Side-chain swaps in an antibody Fv against a helix-turn-helix protein

The target was a helix-turn-helix domain-containing protein from Enterobacterales: MNREMMTLPEVARYIGVAPATLVRVLCNRGSLDGVPLPEAVDKAPPGRRHWLFHEVRQFRHALERARHQV

The starting Fv had heavy (H:) and light (L:) chains, each numbered sequentially: VH: QVHLQQSGAELMKPGASVKISCKATGYTFTGYEIEWVKQRPGHGLEWLGEINMRTGVTHYNEKFKGKATFTTDTSSNTAYMQLSSLTSEDSAVYYCSRESDDLEFRYWGQGTSVTVSS VL: DIVMTQATPSIPVTPGESVSISCRSNKSLLDRKGNTFLYWFLQRPGQSPRLLIFRASNRASGVPDRFSGSGSGTAFTLRISRVEAADVGIYFCLQSLSMPATFGAGTKLELK

A model of the two together, with the target as the first chain:
């Protein structure tokens, strides 16, 4: 549908984590494995918040690099 | 150094399926995304899509959905692309390419020629 | 889909000349962090593409400094100073800001 924007469950699926993990990240420190989650495009509550696909893709690249360096 | 070795040339009949491979060696700090690119004479380069080696998540160019299917075998560090219901339009050289250090398309395989007989 | 246009299919050159290869997109390739997702490749005859320039203006490792990229938004240029025989081949631009990633049709550089 709108391939430029993603919801929290879509981001979770794309990066390979449970949605609850991302909810926790958003509510606490904004980072997963030391990598900051990209800024959402809106300020809606987490269940209605959206991210740009391109930025989520770059975030996944960074997460994977961080996991290799541990 | 990352090296991408693709499987050899294929001569296929119309209607058949073919599976080509892309094996990475020397990989320690490269990314997990594998891109597939099609090149036909006179048609330039077309991105077919990508697959993540760690998660198996795919993203297809809509033009090639149903034609190309990506899979991986993480134990052998190998990505696969299957082309189904082959026609002469599928005759091309197919490349795999791999990201490294956030540089997309950093490493390229040598290409696999697929020829579909008429 | 973002359309990438290389209006010039072929450029004849003499060794030692400088040449510019143009690429345009129908939508901006600039993201909101200020990065431009435009790439340049060289494909020599019989070879795989080789990354030359990433993010519009950065040379990939091992690429001579006589290659430079410039541009922002929708208009981009690859400049090659002091062209050598080894520079012949087809030059492609690629955008990866929006999926599907898309290539220009290529510009062939050939010796006169």
């Amino acid at each position: 549908m709108n391939r430029e924007m993603m919801t929290l469950p879509e981001v979770a699926r794309y990066i390979g984590v449970a949605p609850a993990t991302l909810v926790r990240v958003l509510c606490n420190r904004g980072s997963l494995d030391g990598v900051p989650l990209p800024e959402a495009v809106d300020k809606a509550p987490p269940g209605r918040r959206h991210w740009l696909f391109h930025e989520v893709r770059q975030f996944r690249h960074a997460l994977e690099r961080a996991r290799h360096q541990v | 150094q990352v090296h991408l070795q693709q499987s050899g040339a294929e001569l296929m009949k119309p209607g058949a399926s073919v599976k080509i491979s892309c094996k990475a060696t020397g990989y320690t700090f490269t990314g997990y995304e594998i891109e597939w690119v099609k090149q036909r004479p006179g048609h330039g380069l077309e991105w077919l899509g990508e697959i993540n080696m760690r998660t198996g998540v795919t993203h297809y160019n809509e033009k090639f959905k149903g034609k190309a299917t990506f899979t991986t075998d993480t134990s052998s560090n190998t990505a696969y692309m299957q082309l189904s219901s082959l026609t002469s339009e599928d005759s091309a050289v197919y490349y795999c390419s791999r990201e490294s250090d956030d540089l997309e398309f950093r490493y390229w395989g040598q290409g696999t020629s697929v020829t579909v007989s008429s | 889909d973002i359309v990438m246009t290389q209006a010039t299919p072929s450029i004849p050159v003499t060794p030692g000349e400088s040449v510019s290869i143009s690429c345009r997109s129908n939508k901006s390739l600039l993201d909101r962090k200020g990065n431009t997702f435009l790439y340049w490749f060289l494909q020599r005859p019989g070879q795989s593409p080789r990354l030359l320039i990433f993010r519009a203006s950065n040379r990939a490792s091992g690429v001579p400094d006589r290659f430079s990229g410039s541009g922002s938004g929708t208009a981009f240029t690859l400049r090659i100073s002091r062209v050598e025989a080894a520079d012949v081949g087809i030059y492609f631009c690629l955008q990866s800001l929006s999926m599907p990633a898309t290539f220009g049709a290529g510009t062939k550089l050939e010796l006169k």

All structures and binding effects described here were computed, not measured.

The first swap, H:Asn52Leu in CDR-H2, boosted predicted affinity for the target. The asparagine had made a hydrogen bond to target Glu64, whereas the leucine lay against both Glu64 and Arg60. Charged side chains have hydrocarbon stems, and a nonpolar neighbor probably suited these better than a small amide did. The leucine was kept.

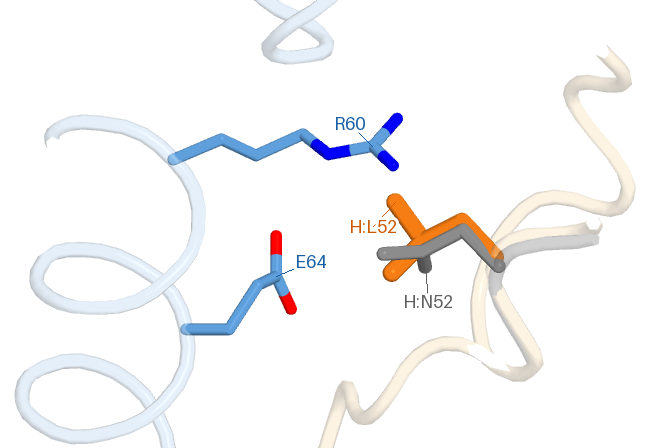
H:Asn52Leu beside target Arg60 and Glu64, with the old side chain in gray, the new one in orange and target residues in blue. Throughout, dashed lines are the polar contacts of just the one model drawn; the text counts only contacts that most of the models share.

In terms of predicted binding, the combination of L:Phe37Tyr, L:Ser96Thr and L:Ser98Glu was an improvement over the best design so far. In CDR-L1, the tyrosine preserved the ring's contact with target His54 and added a hydrogen bond to it. In CDR-L3, the threonine only grazed His54, as serine had, while the glutamate gave a previously idle position a salt bridge to target Arg3. Either new polar contact could have helped, but their effects were not separated. All three swaps were carried forward.

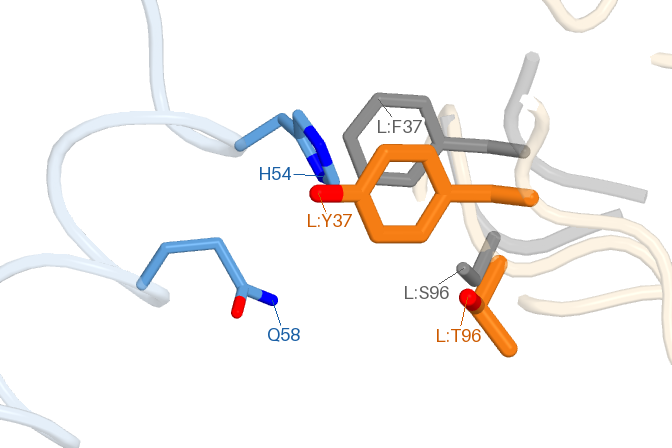
L:Phe37Tyr and L:Ser96Thr with target His54 and Gln58.

In the model, H:Gly31Arg appeared to leave the Fv far worse at binding the target. This CDR-H1 glycine had only brushed target Glu64, and with arginine the complex could not be placed reliably. The loop may have needed glycine's small size or flexibility, though there were no dependable contacts to confirm it. Glycine stayed.

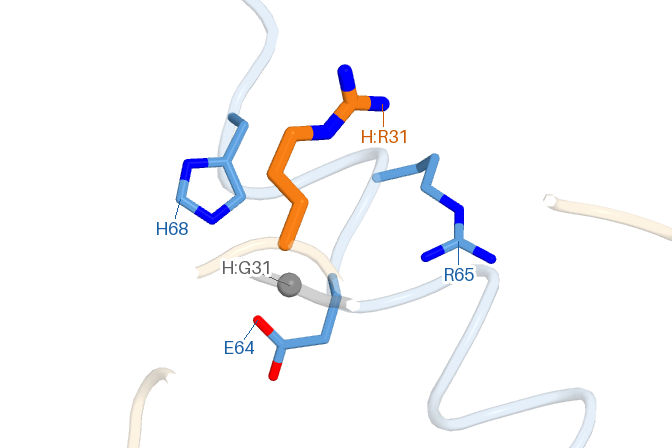
H:Gly31Arg with target Glu64, Arg65 and His68.

The L:Met99Arg variant was predicted to be a better binder than the best design so far. The CDR-L3 methionine had rested against target Phe53 and Arg57. Arginine kept the Phe53 contact and engaged target Glu4 through packing, a salt bridge and a backbone hydrogen bond, so its long stem and charged tip seemed well matched to a ring beside an acid. Elsewhere, H:Glu35 and H:Glu50 lost their salt bridges to target Arg57, while H:Leu52 reached target Tyr14, the H:Gly31 backbone bonded to target Arg60, and H:Arg54 bonded to the backbone of target Ile15. The swap was adopted.

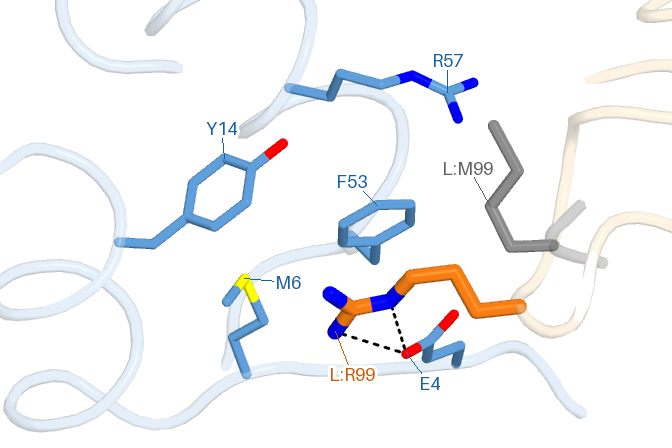
L:Met99Arg with target Glu4, Met6, Tyr14, Phe53 and Arg57.

H:Leu52Glu, compared with the best design so far, produced much looser predicted binding. Leucine had lain against target Tyr14 and Arg60. Glutamate still touched Tyr14 and formed a salt bridge with target Arg13, but the Fv shifted and H:Glu33 lost its hold on target His61. The new ion pair apparently did not repay that disturbance, and leucine was retained.

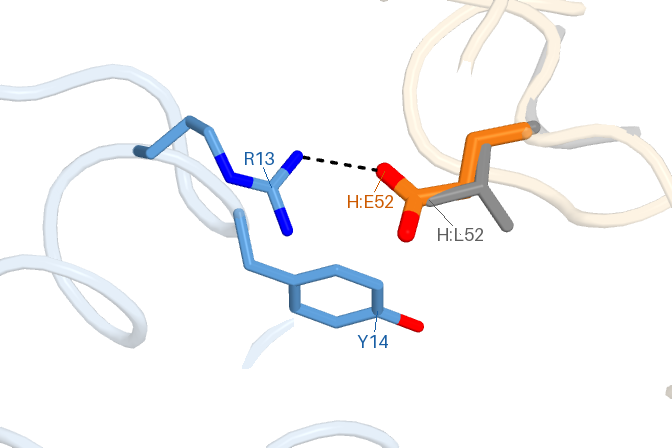
H:Leu52Glu with target Arg13 and Tyr14, the earlier binder overlaid on the new pose.

The H:Leu52Trp swap compromised predicted affinity. The indole spread across target Arg60, His61 and Glu64 but gave up Tyr14, and the hydrogen bonds from H:Gly31 and H:Arg54 to target Arg60 and Ile15 disappeared. Tryptophan fared less badly than glutamate, which suggested a preference for a nonpolar side chain of moderate size. It was not kept.

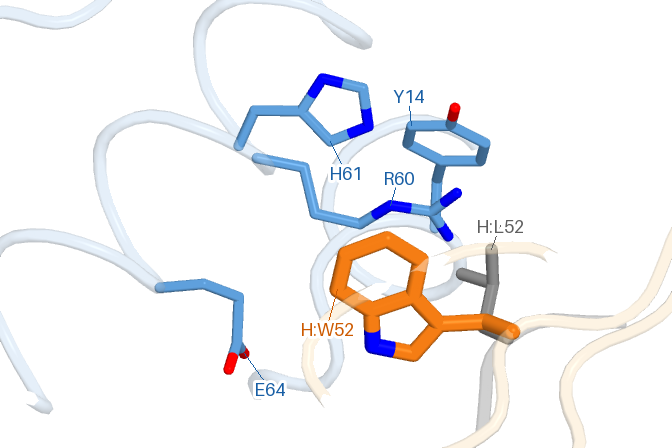
H:Leu52Trp with target Tyr14, Arg60, His61 and Glu64.

For modelled binding, the combination of H:Leu52Arg, H:Arg54Leu and H:Glu104Pro was a large setback from the best design so far. No reliable structure of the complex emerged. The swaps removed the leucine that met target Tyr14 and Arg60, the arginine paired with target Glu64, and the CDR-H3 glutamate paired with target Arg57. Any of these losses might have mattered, as might proline's restriction of the loop, and the set was discarded.

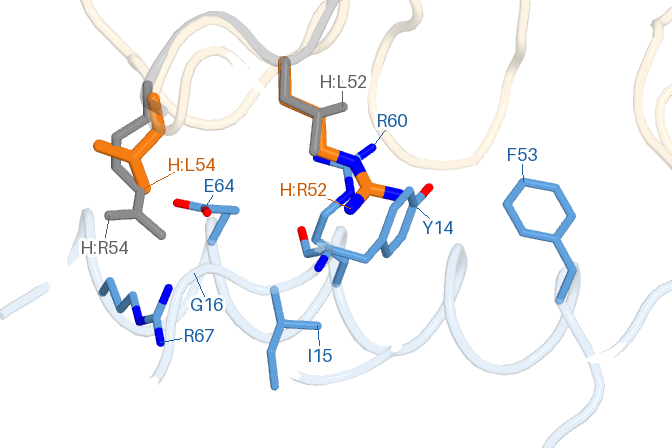
H:Leu52Arg and H:Arg54Leu overlaid on the earlier design's pose, with target residues including Tyr14, Ile15, Arg60 and Glu64.

In the model, L:Arg99Ser appeared to make the Fv a far poorer binder. Serine still touched target Phe53 but had none of arginine's interactions with Glu4. The pose moved, and although H:Glu35 regained its salt bridge to target Arg57, H:Leu52 parted from target Tyr14. A short, neutral side chain presumably could not serve both the ring and the acid, so arginine remained.

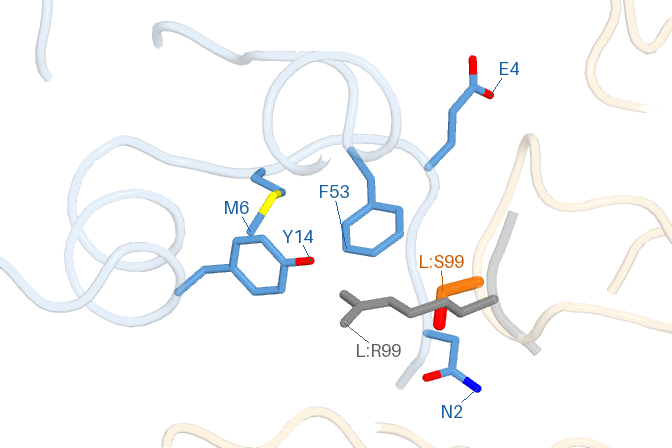
L:Arg99Ser with target Asn2, Glu4, Met6, Tyr14 and Phe53.

The L:Arg99Gly variant was computed to be a much worse binder than the best design so far. Without a side chain, the position lost steady contact with both Glu4 and Phe53 of the target. The salt bridges from H:Glu35 and H:Glu50 to target Arg57 returned, but seemed a poor substitute for the arrangement that arginine supported. The swap was dropped.

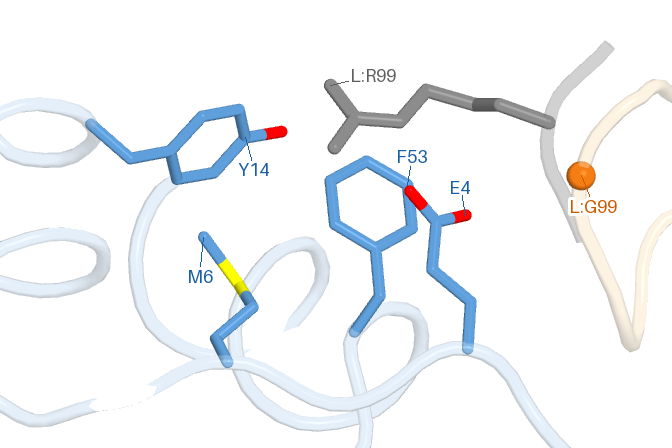
L:Arg99Gly with target Glu4, Met6, Tyr14 and Phe53.

L:Arg32Tyr, set against the best design so far, gave far looser predicted binding. This CDR-L1 arginine had made a salt bridge to target Glu55, a hydrogen bond to the backbone of target Glu39 and a packing contact with target Leu52. The variant yielded no trustworthy pose, but a rigid, neutral ring was unlikely to fill all those roles. Arginine was retained.

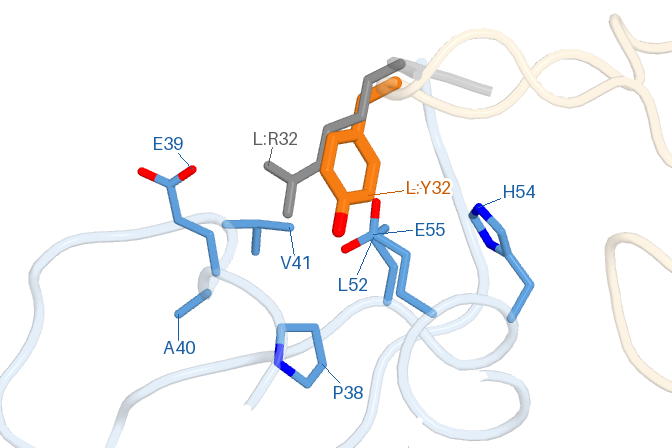
L:Arg32Tyr overlaid on the earlier design's pose, with target residues including Glu39, Leu52, His54 and Glu55.

Together, H:Gly31Ser, H:Met53Pro and L:Thr96Ser reduced predicted affinity. At H:31, a hydrogen bond to target His68 replaced the backbone bond to Arg60. Neither methionine nor proline at H:53 made steady contact with the target, so any effect there probably came through the shape of CDR-H2. Serine at L:96 lacked the backbone hydrogen bond that threonine by then made to target Arg57. The decline could not be assigned to one swap, and none was kept.

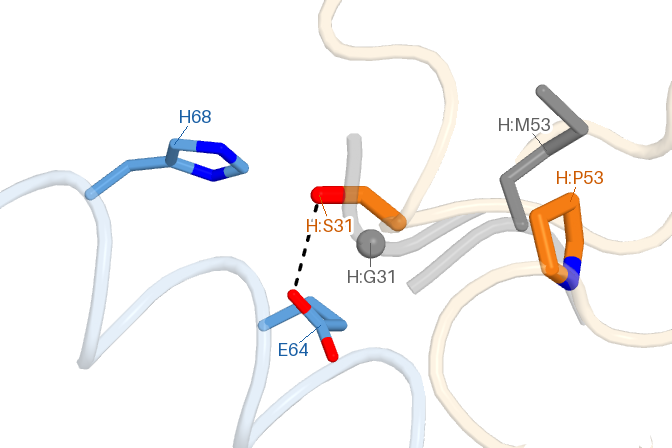
H:Gly31Ser and H:Met53Pro with target Glu64 and His68.

In terms of predicted binding, L:Arg99Asn was a large retreat from the best design so far. Asparagine touched target Phe53 but did not engage Glu4, and H:Leu52 again lost target Tyr14. The ability to form hydrogen bonds seemed insufficient without arginine's reach and charge, and the design stayed as it was.

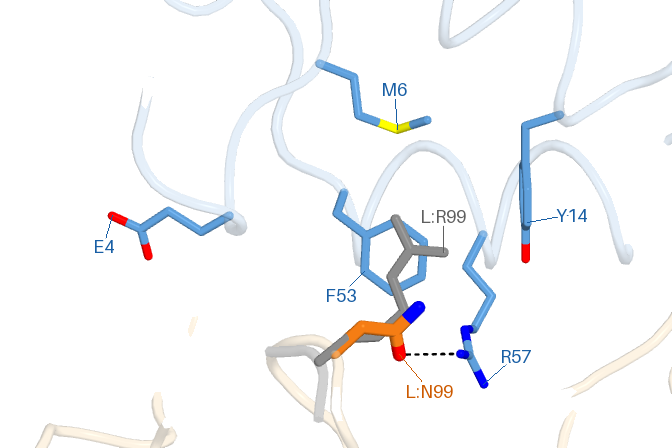
L:Arg99Asn with target Glu4, Met6, Tyr14, Phe53 and Arg57.

As modelled, L:Asp31Phe left the Fv far worse at binding the target. The CDR-L1 aspartate had packed and hydrogen-bonded with target His54, despite lying near the like-charged Glu55. Phenylalanine instead met target Asn2, Glu4, Met5 and Leu52 in a shifted pose, where H:Glu33 lost its links to target Arg60 and His61. The small polar residue may have helped keep the interface in register, and it was retained.

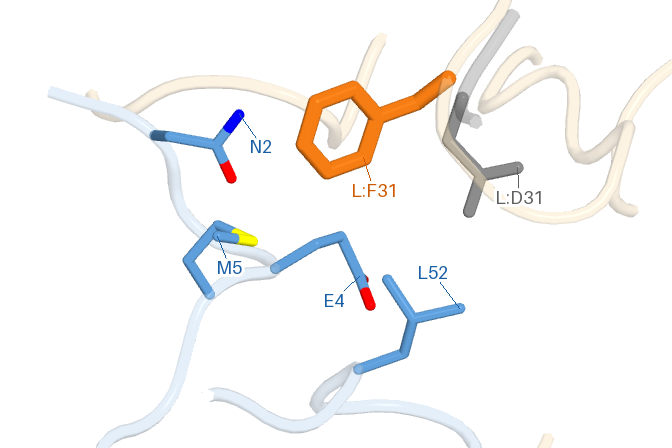
L:Asp31Phe with target Asn2, Glu4, Met5 and Leu52, the earlier binder overlaid on the new pose.

The L:Asn35Leu variant was predicted to be about as good a binder as the best design so far. Both residues at this CDR-L1 position merely skimmed target Gln58, which probably explained why trading an amide for a hydrocarbon mattered so little. The swap was not carried forward.

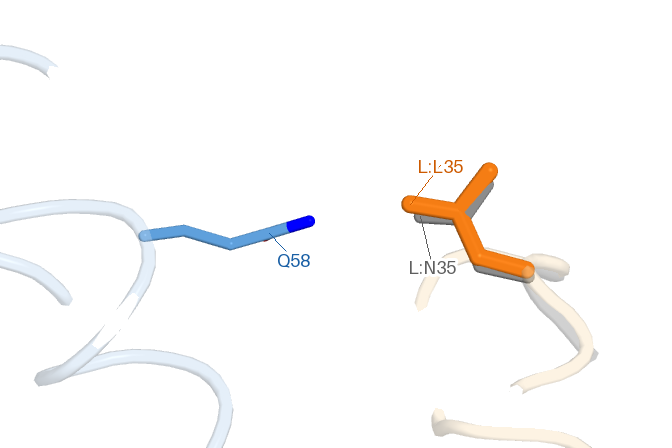
L:Asn35Leu with target Gln58.

H:Gly31Arg, H:Arg54Lys and L:Thr96Ser together produced looser predicted binding than the best design so far. The new arginine lay along target Glu64, Arg65 and His68, but lacked glycine's backbone bond to Arg60. Lysine preserved the salt bridge to target Glu64 and lost the hydrogen bond to the Ile15 backbone, while the serine this time kept the backbone bond to target Arg57. The missing hydrogen bonds may have outweighed the added packing, although the contacts did not explain why the loss was smaller than with H:Gly31Arg alone in an earlier design. The set was not adopted.

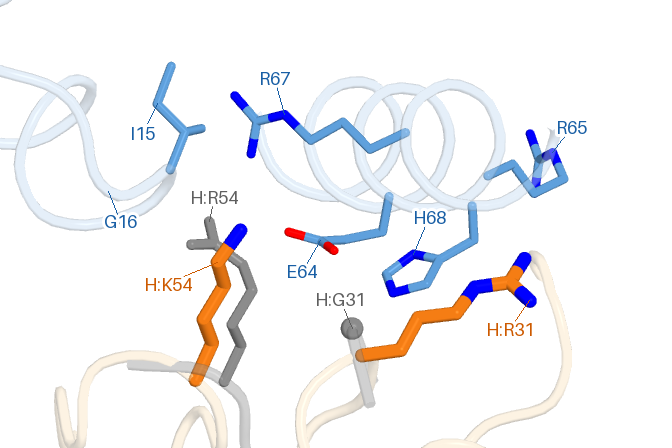
H:Arg54Lys and H:Gly31Arg with target Ile15, Gly16, Glu64, Arg65, Arg67 and His68.

The best design overall came from the fourth step and carried H:Asn52Leu, L:Phe37Tyr, L:Ser96Thr, L:Ser98Glu and L:Met99Arg. It was predicted to bind far better than the starting Fv, with a confidently modelled interface.

Its sequence was: VH: QVHLQQSGAELMKPGASVKISCKATGYTFTGYEIEWVKQRPGHGLEWLGEILMRTGVTHYNEKFKGKATFTTDTSSNTAYMQLSSLTSEDSAVYYCSRESDDLEFRYWGQGTSVTVSS VL: DIVMTQATPSIPVTPGESVSISCRSNKSLLDRKGNTYLYWFLQRPGQSPRLLIFRASNRASGVPDRFSGSGSGTAFTLRISRVEAADVGIYFCLQTLERPATFGAGTKLELK

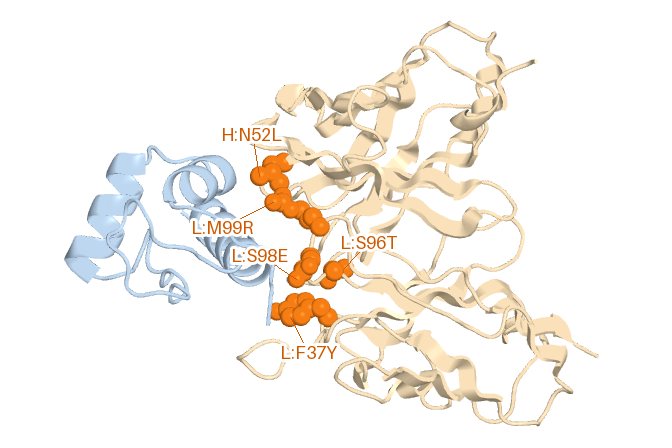
The whole final complex, with the target in pale blue, the binder in pale orange and side chains that differ from the start as orange spheres.

The predictions favored long, positive side chains at two light-chain positions: arginine at L:99, spanning target Glu4 and Phe53, and arginine at L:32, meeting target Glu39, Leu52 and Glu55. They also favored a medium-sized nonpolar residue at H:52, against target Tyr14 and Arg60, and the retention of glycine at H:31 and of aspartate at L:31 beside target His54. L:Tyr37, L:Thr96 and L:Glu98 were supported only as a group. The preferred model also paired H:Glu33, H:Arg54 and H:Glu104 with target Arg60, Glu64 and Arg57, respectively, though none of these salt bridges was tested alone.

The predictions disfavored short, neutral residues at L:99, an acid or a bulky ring at H:52, arginine at H:31, and the aromatic replacements tried at L:31 and L:32. New contacts were no guarantee of better predicted binding, particularly when they came with a shift in the way the Fv sat on the target.